# Shaping a helical minibinder against an SCP2 domain

This site poses the problem of holding a surface rich in methionine. Its side chains are greasy and flexible, and polar groups lie scattered among them, so a binder has to cover the nonpolar surface without burying a polar group unpaired. The target is an SCP2 domain-containing protein from an Anaerolineaceae bacterium, and the binder is an 83-residue miniprotein. All structures and outcomes here are computed, with no experiment behind them.

Target sequence: MTDFNTLINSLPGMVDAEDIKDLNGRIQFNLTGQGGGEWGVVLDDGKVSVNQGVMTQPQLTVKTSTEIAEKLLSGKVNPMMAFMTGKIKVSGDMALGMKLFNLLKQ

Starting binder: SDLEEEIRFAREAFRKLRRLRRRIKRELRRARRRGGGGGSRRRRRKIKELEELLKILEEFMEQSEEFLRELEEELEEEEEEED

Folding the sequences together gives this model.
């Protein structure tokens, strides 16, 4: 099983800058379960930064389990279906959320 | 029942998507009305961004509506079997 901590810290190298260059935002991930915790992600002009902990002034907050988060990031579960079934809870800037879902869907 | 609770949650999620769609459409109308001297670069970029977001949202809403319809059909089948 891939450790979520390893997976999320590898995000900056996994995302093509061209795919996210027009996507900007401050996103808080709050994860339950084994290996869970709090992670802040900043998308800025094609760059991805990941820091453990609670970030200030997130535009979007995503709450889920580490298992679901790993599946979302590895493309094994449809983010929209996870949202509809309550497997992820999303609050804040829903426009940013939809753009993020679209990126993860692909 | 568990199925009824799933339907309530899915309906709430779908309502959030509908509210976002209304907001995007309102912002799009506002941006189109503001035209400035043949459409500034900033205004045209905002309109394009809103149109792309609306397309994404409508695709997600279509999937969500289909999912909700399937749940509602499943509930109807359970109620008919009890009759």
């Amino acid at each position: 099983m891939t450790d979520f901590n390893t997976l999320i810290n590898s995000l900056p190298g996994m995302v093509d800058a061209e795919d996210i260059k027009d996507l900007n935002g401050r996103i808080q991930f709050n994860l339950t379960g084994q290996g869970g915790g709090e992670w802040g992600v900043v998308l800025d002009d094609g760059k991805v930064s990941v820091n453990q902990g609670v970030m200030t002034q997130p535009q979007l907050t995503v709450k889920t389990s580490t298992e679901i988060a790993e599946k979302l990031l590895s493309g094994k579960v449809n983010p929209m279906m996870a949202f509809m079934t309550g497997k992820i809870k999303v609050s804040g800037d829903m426009a940013l959320g939809m753009k993020l879902f679209n990126l993860l869907k692909q | 029942s568990d199925l009824e609770e799933e339907i309530r949650f899915a309906r709430e999620a779908f309502r959030k998507l509908r509210r976002l769609r209304r907001r995007i459409k309102r912002e799009l109308r506002r941006a189109r009305r503001r035209g400035g001297g043949g459409g500034s670069r900033r205004r045209r970029r905002k309109i394009k961004e809103l149109e792309e977001l609306l397309k994404i949202l409508e695709e997600f809403m279509e999937q969500s509506e289909e999912f909700l319809r399937e749940l509602e059909e499943e509930l109807e089948e359970e109620e008919e079997e009890e009759d």

Binder helix 1 lays F9, A13, L17 and L20 along a target surface running from G86 and F83 to M94 and A95. On helix 2, binder L53, I56 and L57 cover the target helix from A95 to N102, F60 sits among target M80, M98, F101, N102 and K105, and F67 covers target M81, M84 and T85. Throughout, residues numbered 78 or higher are the target's, and lower numbers are the binder's. Each candidate is made from the running best and compared with it.

## F9->H/K16->R

The F9->H/K16->R form is predicted to grip the target more tightly. On helix 1, F9 lay against target T85 and G86, whereas histidine only brushes M84 and T85. K16 grazed target F83 and V90, but arginine rests on F83 and hydrogen-bonds to the V90 backbone. Its long stem and polar tip plausibly suit a ring beside an exposed backbone, though the edits cannot be credited separately. Both are carried forward.

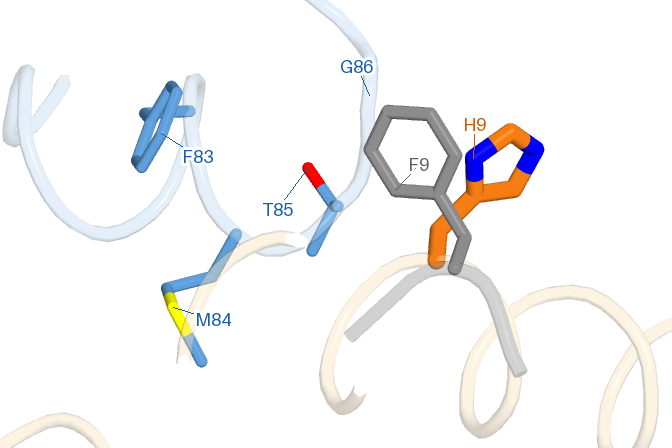
F9->H beside target F83, M84, T85 and G86, with the old side chain gray, the new one orange and target residues blue. Dashes in these pictures mark polar contacts in a single prediction; a bond that most other predictions lack is treated as absent in the text.

## F14->M/R16->L

With F14->M/R16->L, predicted affinity worsens. Methionine settles against target M84, which F14 only grazed. Leucine, however, cannot hydrogen-bond to V90 and hardly reaches F83. That loss seems to outweigh the added packing, and the running best stands.

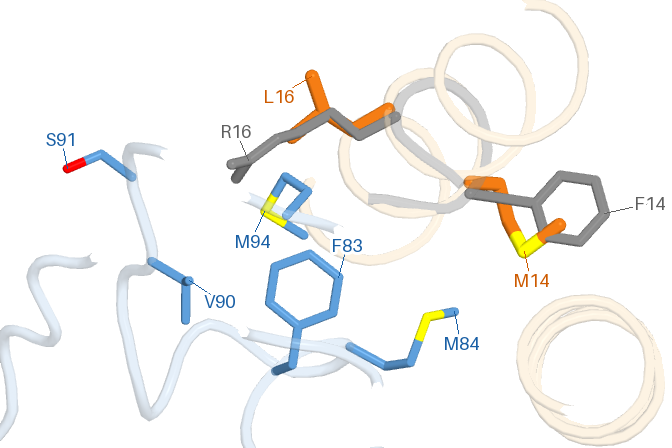
R16->L and F14->M near target F83, M84, V90 and M94.

## A13->Q/S64->A

Carrying A13->Q/S64->A, the binder is expected to bind more readily. Q13 keeps alanine's partners, target F83 and M84, while A64 on helix 2 still meets M84. Binder Q63 also gains a hydrogen bond to target N78. Glutamine offers more surface, and alanine favors a helix and spares a hydroxyl from lying against methionine, so either could help. This becomes the running best, in which H9 lies against target T85 and G86 and hydrogen-bonds to the G86 backbone.

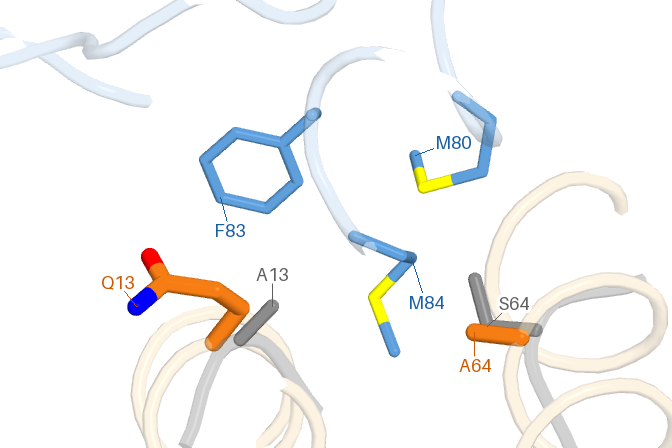
A13->Q and S64->A beside target M80, F83 and M84.

## A10->M/E59->Q

In the A10->M/E59->Q mutant, predicted binding is greatly diminished. M10 presses against target M84 and T85, where alanine only skimmed M84, and Q59 gives up the salt bridge to target K105. The binder's L17–M98, Q63–N78 and F67–M84 contacts with the target also disappear. Crowding near M84, the lost charge, or both may be responsible. Neither edit is kept.

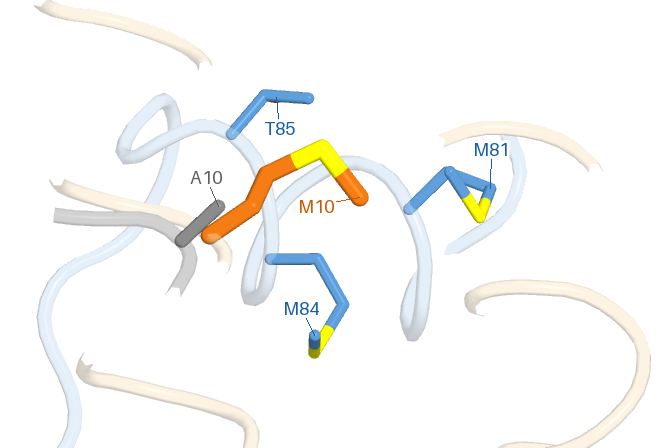
A10->M beside target M81, M84 and T85.

## R16->L/E49->D

The R16->L/E49->D form holds the target less tightly in the model and is dropped. Position 49 on helix 2 makes no lasting contact with either acid, while L16 loses both F83 and the V90 backbone. Leucine has now failed with different partner edits, which points to the missing arginine.

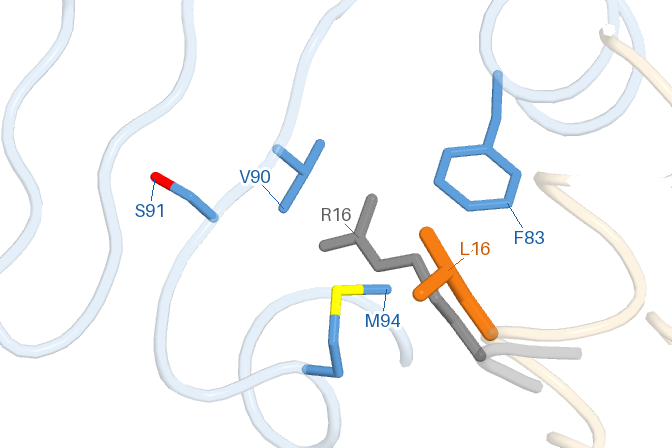
R16->L near target F83, V90, S91 and M94.

## R16->Y/L20->I

For R16->Y/L20->I, computed affinity falls sharply. Tyrosine keeps a hydrogen bond to the V90 backbone but leans on target M94 instead of F83. I20 retains M94 and loses A95, and binder H9 lets go of T85 and G86. A bond to V90 is evidently not enough, perhaps because helix 1 sits differently. The pair is discarded.

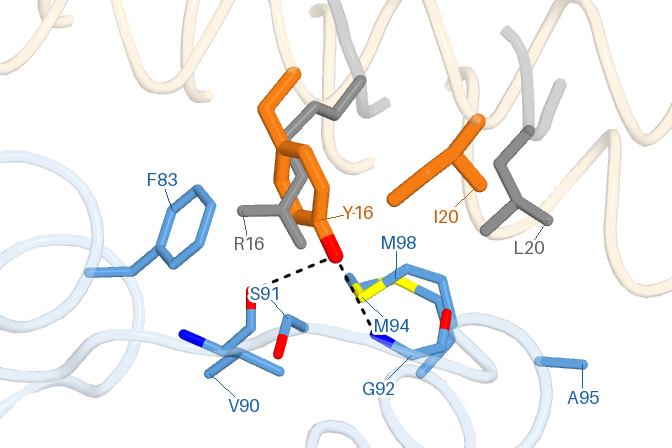
R16->Y and L20->I near target F83, V90, M94 and A95.

## R16->Y/F60->L

With R16->Y/F60->L, the binder is predicted to bind less readily. This time tyrosine touches F83 without bonding to V90. L60 keeps target M80, M98 and F101 but falls short of N102 and K105, which the phenyl ring reached. Both edits remove interactions, so the blame cannot be divided, and neither is retained.

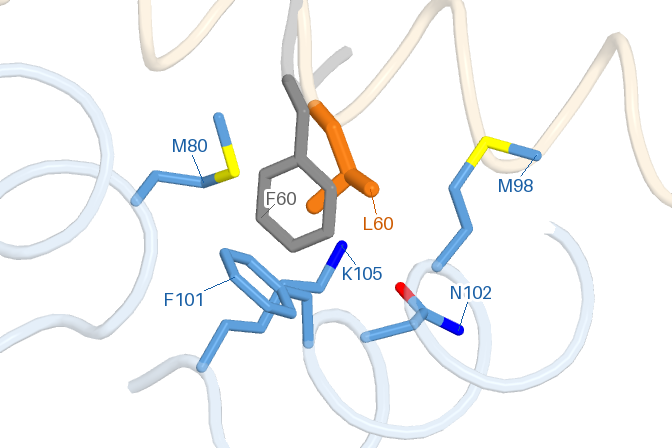
F60->L among target M80, M98, F101, N102 and K105.

## A10->G/R23->E

Predicted binding is essentially preserved in A10->G/R23->E. Glycine skims target M84 as alanine did, and E23 loses arginine's glancing contact with target D93 and A95. Both helix 1 positions appear to contribute little. The running best is unchanged.

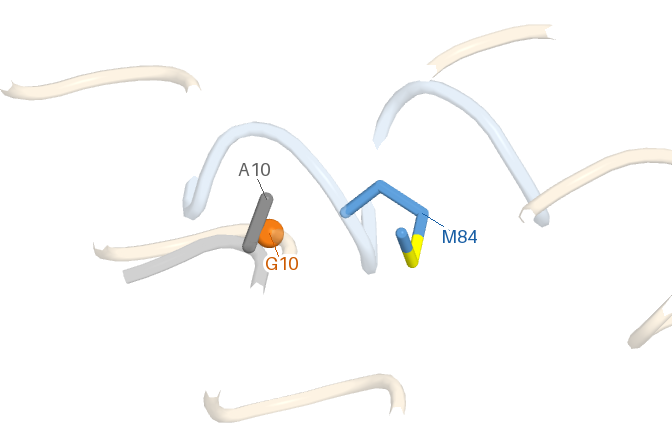
A10->G beside target M84.

## Q13->K/L17->V

The Q13->K/L17->V form is modelled to grip about as tightly. Lysine meets target F83 and M84 as glutamine did, probably through its aliphatic stem. The shorter V17 keeps M98 but loses M80 and F83, and H9 leaves T85 and G86. Binder F60 picks up F83 and M84, which may compensate. The edits are not adopted.

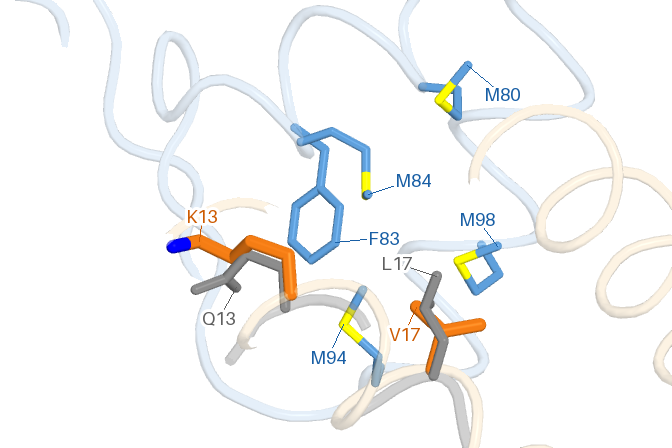
L17->V and Q13->K near target M80, F83, M84 and M98.

## F14->I/E59->S

Under F14->I/E59->S, expected affinity is roughly maintained. I14 makes fuller contact with target M84, although binder Q13 loses it, and S59 abandons the K105 salt bridge. That bridge looks dispensable here, shifting suspicion for the A10->M/E59->Q result toward the bulky M10. The running best stays.

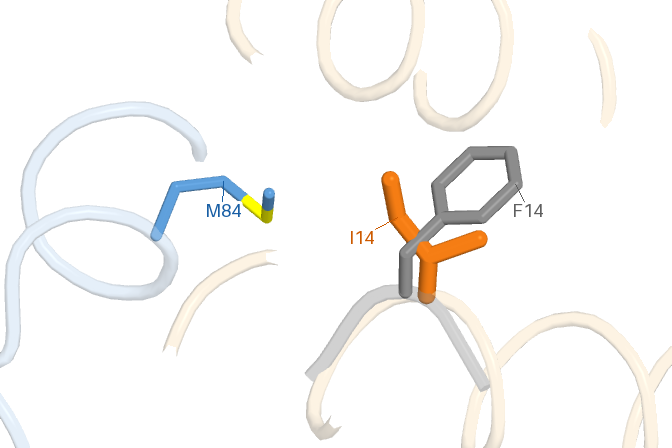
F14->I beside target M84.

## L20->G/L53->K

Given L20->G/L53->K, the model has the binder binding less readily. The leucines, one from each helix, flanked target A95, with L20 also on M94 and L53 on K99. Glycine makes no lasting contact and lysine only grazes A95. The pose shifts, pulling H9 off G86 and R16 off F83. Stripping this nonpolar cover probably unseats the binder, and the pair is dropped.

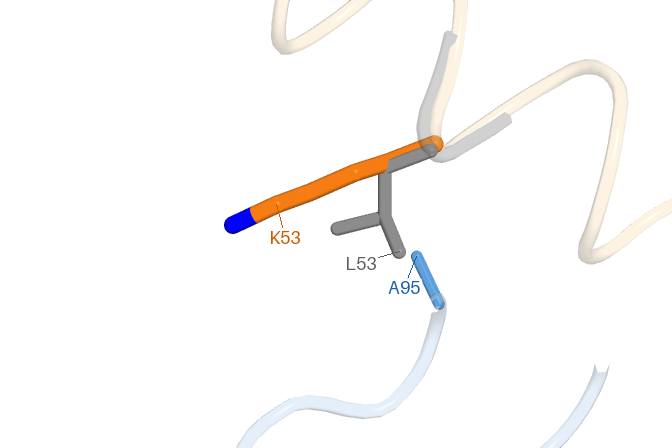
L53->K near target A95, with the old binder laid onto the new pose.

## F14->L/L53->Q

The F14->L/L53->Q mutant shows diminished predicted binding. L14 grazes target M84 much as phenylalanine did, whereas Q53 loses A95 and K99. Binder A10 closes on M84 while H9 and R16 again slip from G86 and F83. A polar residue seems a poor partner for the A95 methyl and the K99 stem. Neither edit survives.

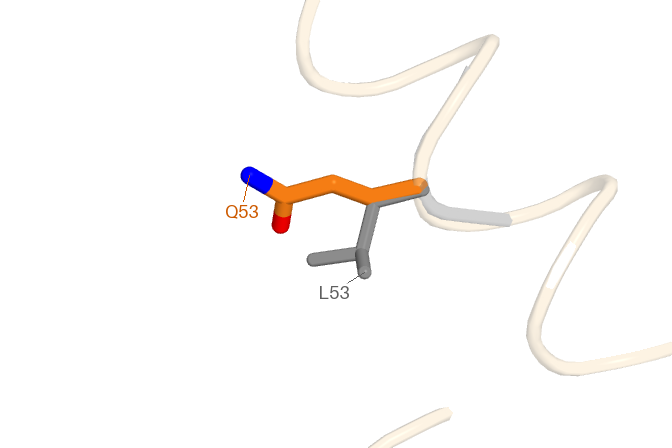
L53->Q with the old binder laid onto the new pose, where no target residue is close enough to be drawn.

## L20->I/L57->V

The L20->I/L57->V form has about the same predicted grip. I20 keeps target M94 but not A95, and V57 still reaches M98. Binder L53 also loses A95, and H9 loses T85. These branched hydrophobes seem adequate, suggesting that isoleucine alone does not explain the R16->Y/L20->I result. The running best holds.

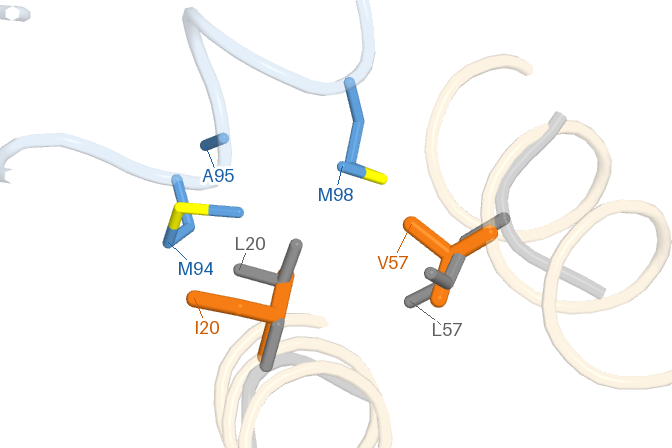
L20->I and L57->V beside target M94, A95 and M98.

## R23->K/Q63->E

With R23->K/Q63->E, computed affinity is about level. K23 loses a marginal contact with target D93 and A95. E63 keeps the hydrogen bond to N78 and adds a salt bridge to K105. An exposed ion pair may barely repay the water it displaces, and the edits are not taken up.

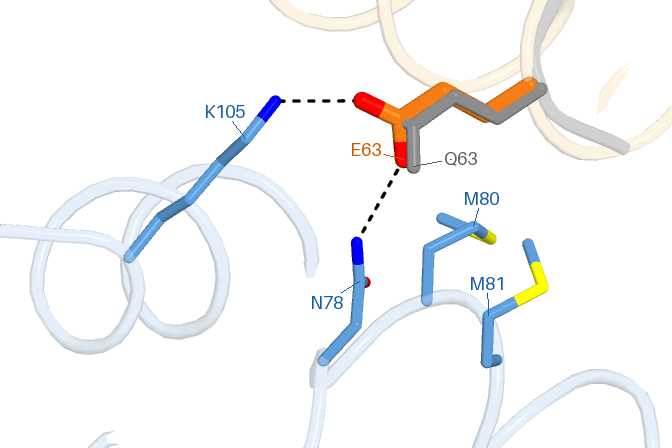
Q63->E near target N78, M80, M81 and K105.

## R16->M/L17->W

Bearing R16->M/L17->W, the binder is predicted to bind far less readily. The model cannot place it reliably, so there are no new contacts to read. Methionine lacks arginine's hydrogen-bond donors, and tryptophan may be too large for leucine's space among target M80, F83 and M98. Both are rejected.

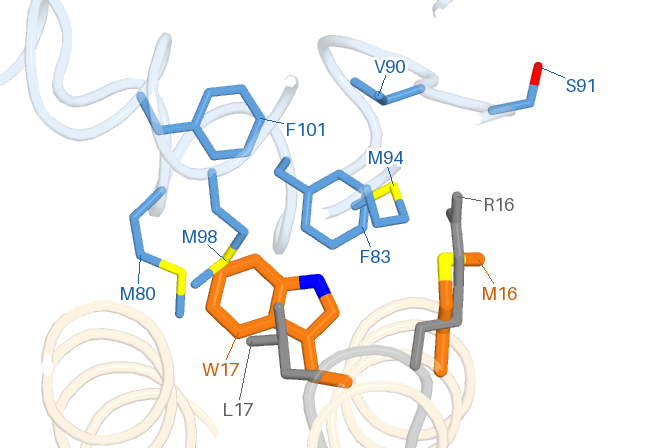
L17->W and R16->M near target M80, F83, V90 and M98.

## F14->L/I56->A

In F14->L/I56->A, modelled binding is broadly preserved. L14 drifts clear of target M84, and A56 only brushes M98 and N102, where isoleucine lay against N102. Neighbors rearrange, with binder L53 taking up M98 as L17 releases it. Bulk seems unnecessary at either position. The running best remains.

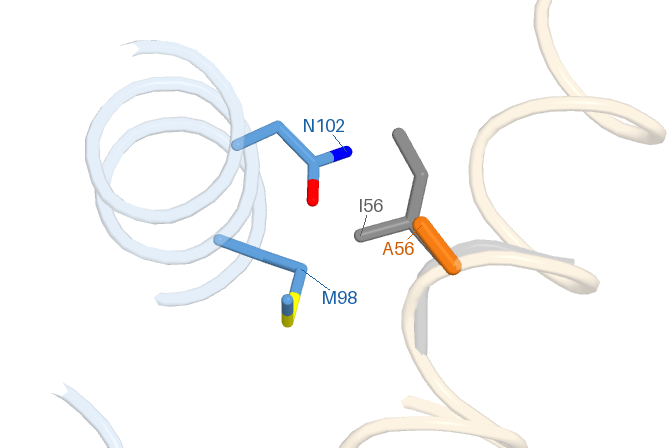
I56->A beside target M98 and N102.

## L20->F/R43->E

The L20->F/R43->E form is expected to hold the target about as tightly. F20 keeps target M94 and A95 and extends to M98, while position 43 on helix 2 stays out of contact. Binder L17 loses M98, L53 loses K99 and F60 loses N102, so the ring may simply redistribute the packing. The pair is not kept.

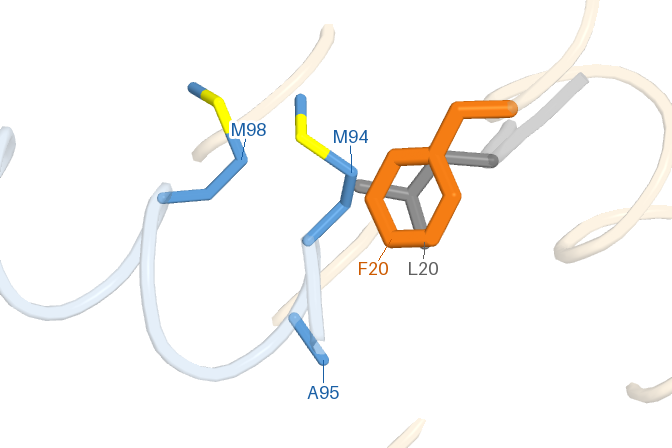
L20->F beside target M94, A95 and M98.

## E49->K/F60->I

For E49->K/F60->I, predicted affinity worsens greatly. Position 49 remains out of contact. Like leucine, I60 keeps target M80, M98 and F101 but misses N102 and K105, and the E59–K105 and Q63–N78 links break too. The lost ring is the likelier cause, although the charge reversal could contribute. The candidate is discarded.

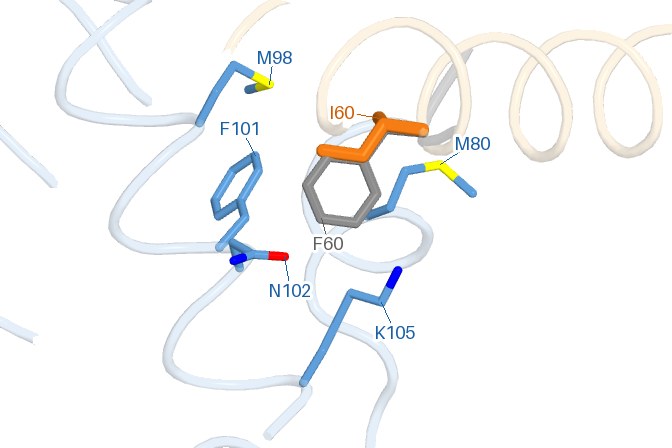
F60->I among target M80, M98, F101, N102 and K105.

## E49->N/L53->Y

With E49->N/L53->Y, the binder is computed to bind much less readily. N49 makes no lasting contact. Tyrosine keeps target A95 and K99, adds M98 and hydrogen-bonds to the A95 backbone, while the H9–G86 hydrogen bond and E59–K105 bridge vanish. The richer local contacts do not explain the drop, though the ring may disturb the wider fit. Neither edit is carried forward.

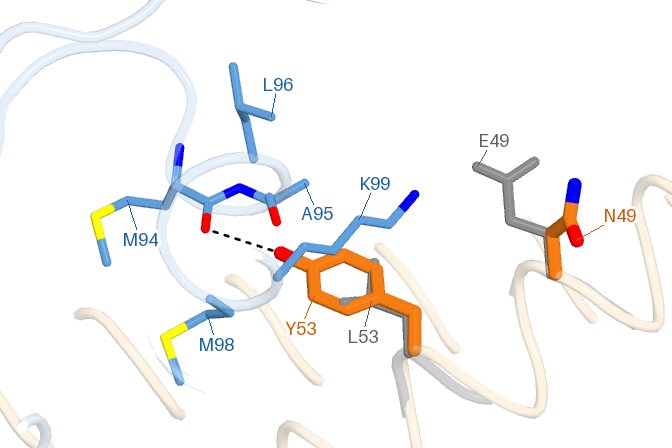
L53->Y and E49->N, with target M94, A95, M98 and K99 drawn.

## What this target wants from a binder

The best design overall is F9->H/A13->Q/K16->R/S64->A. Its interface is modelled with confidence, and it is predicted to bind far better than the start.

Final binder: SDLEEEIRHAREQFRRLRRLRRRIKRELRRARRRGGGGGSRRRRRKIKELEELLKILEEFMEQAEEFLRELEEELEEEEEEED

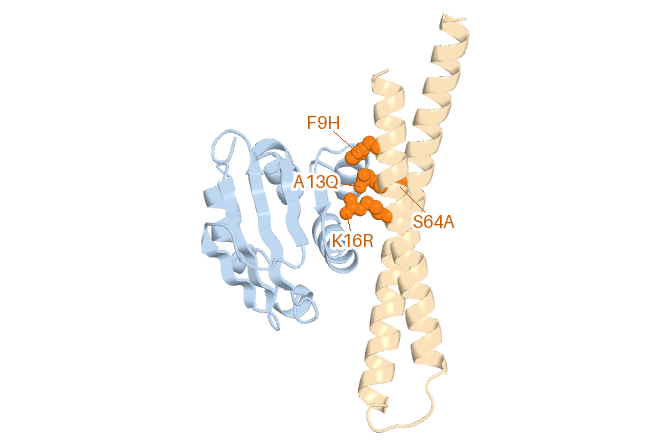
The final complex, with the target pale blue, the binder pale orange and side chains that differ from the start as orange spheres.

The predictions favor a nonpolar center with polar contacts at its rim. Binder F60 spans the surface from target M80 to K105, R16 pairs F83 packing with a hydrogen bond to the V90 backbone, and L53 covers A95 and K99. Every candidate replacing any of these fares worse in the model, though always alongside another edit.

Around them, the predictions favor moderate hydrophobes at binder 17 and 57, and leucine, isoleucine or phenylalanine at 20. Near target M84, they favor a small residue at 10, glutamine or lysine at 13, and alanine at 64. H9 and Q63 supply rim hydrogen bonds, and F67 covers M81, M84 and T85, though it is never varied. Positions 14, 23, 43 and 56 appear forgiving, and salt bridges to K105 seem optional.

The changes to avoid, on these predictions, are losing the arginine at 16 or the ring at 60, putting polar residues or tyrosine at 53, and probably adding bulk at 10 or 17 or leaving only glycine at 20.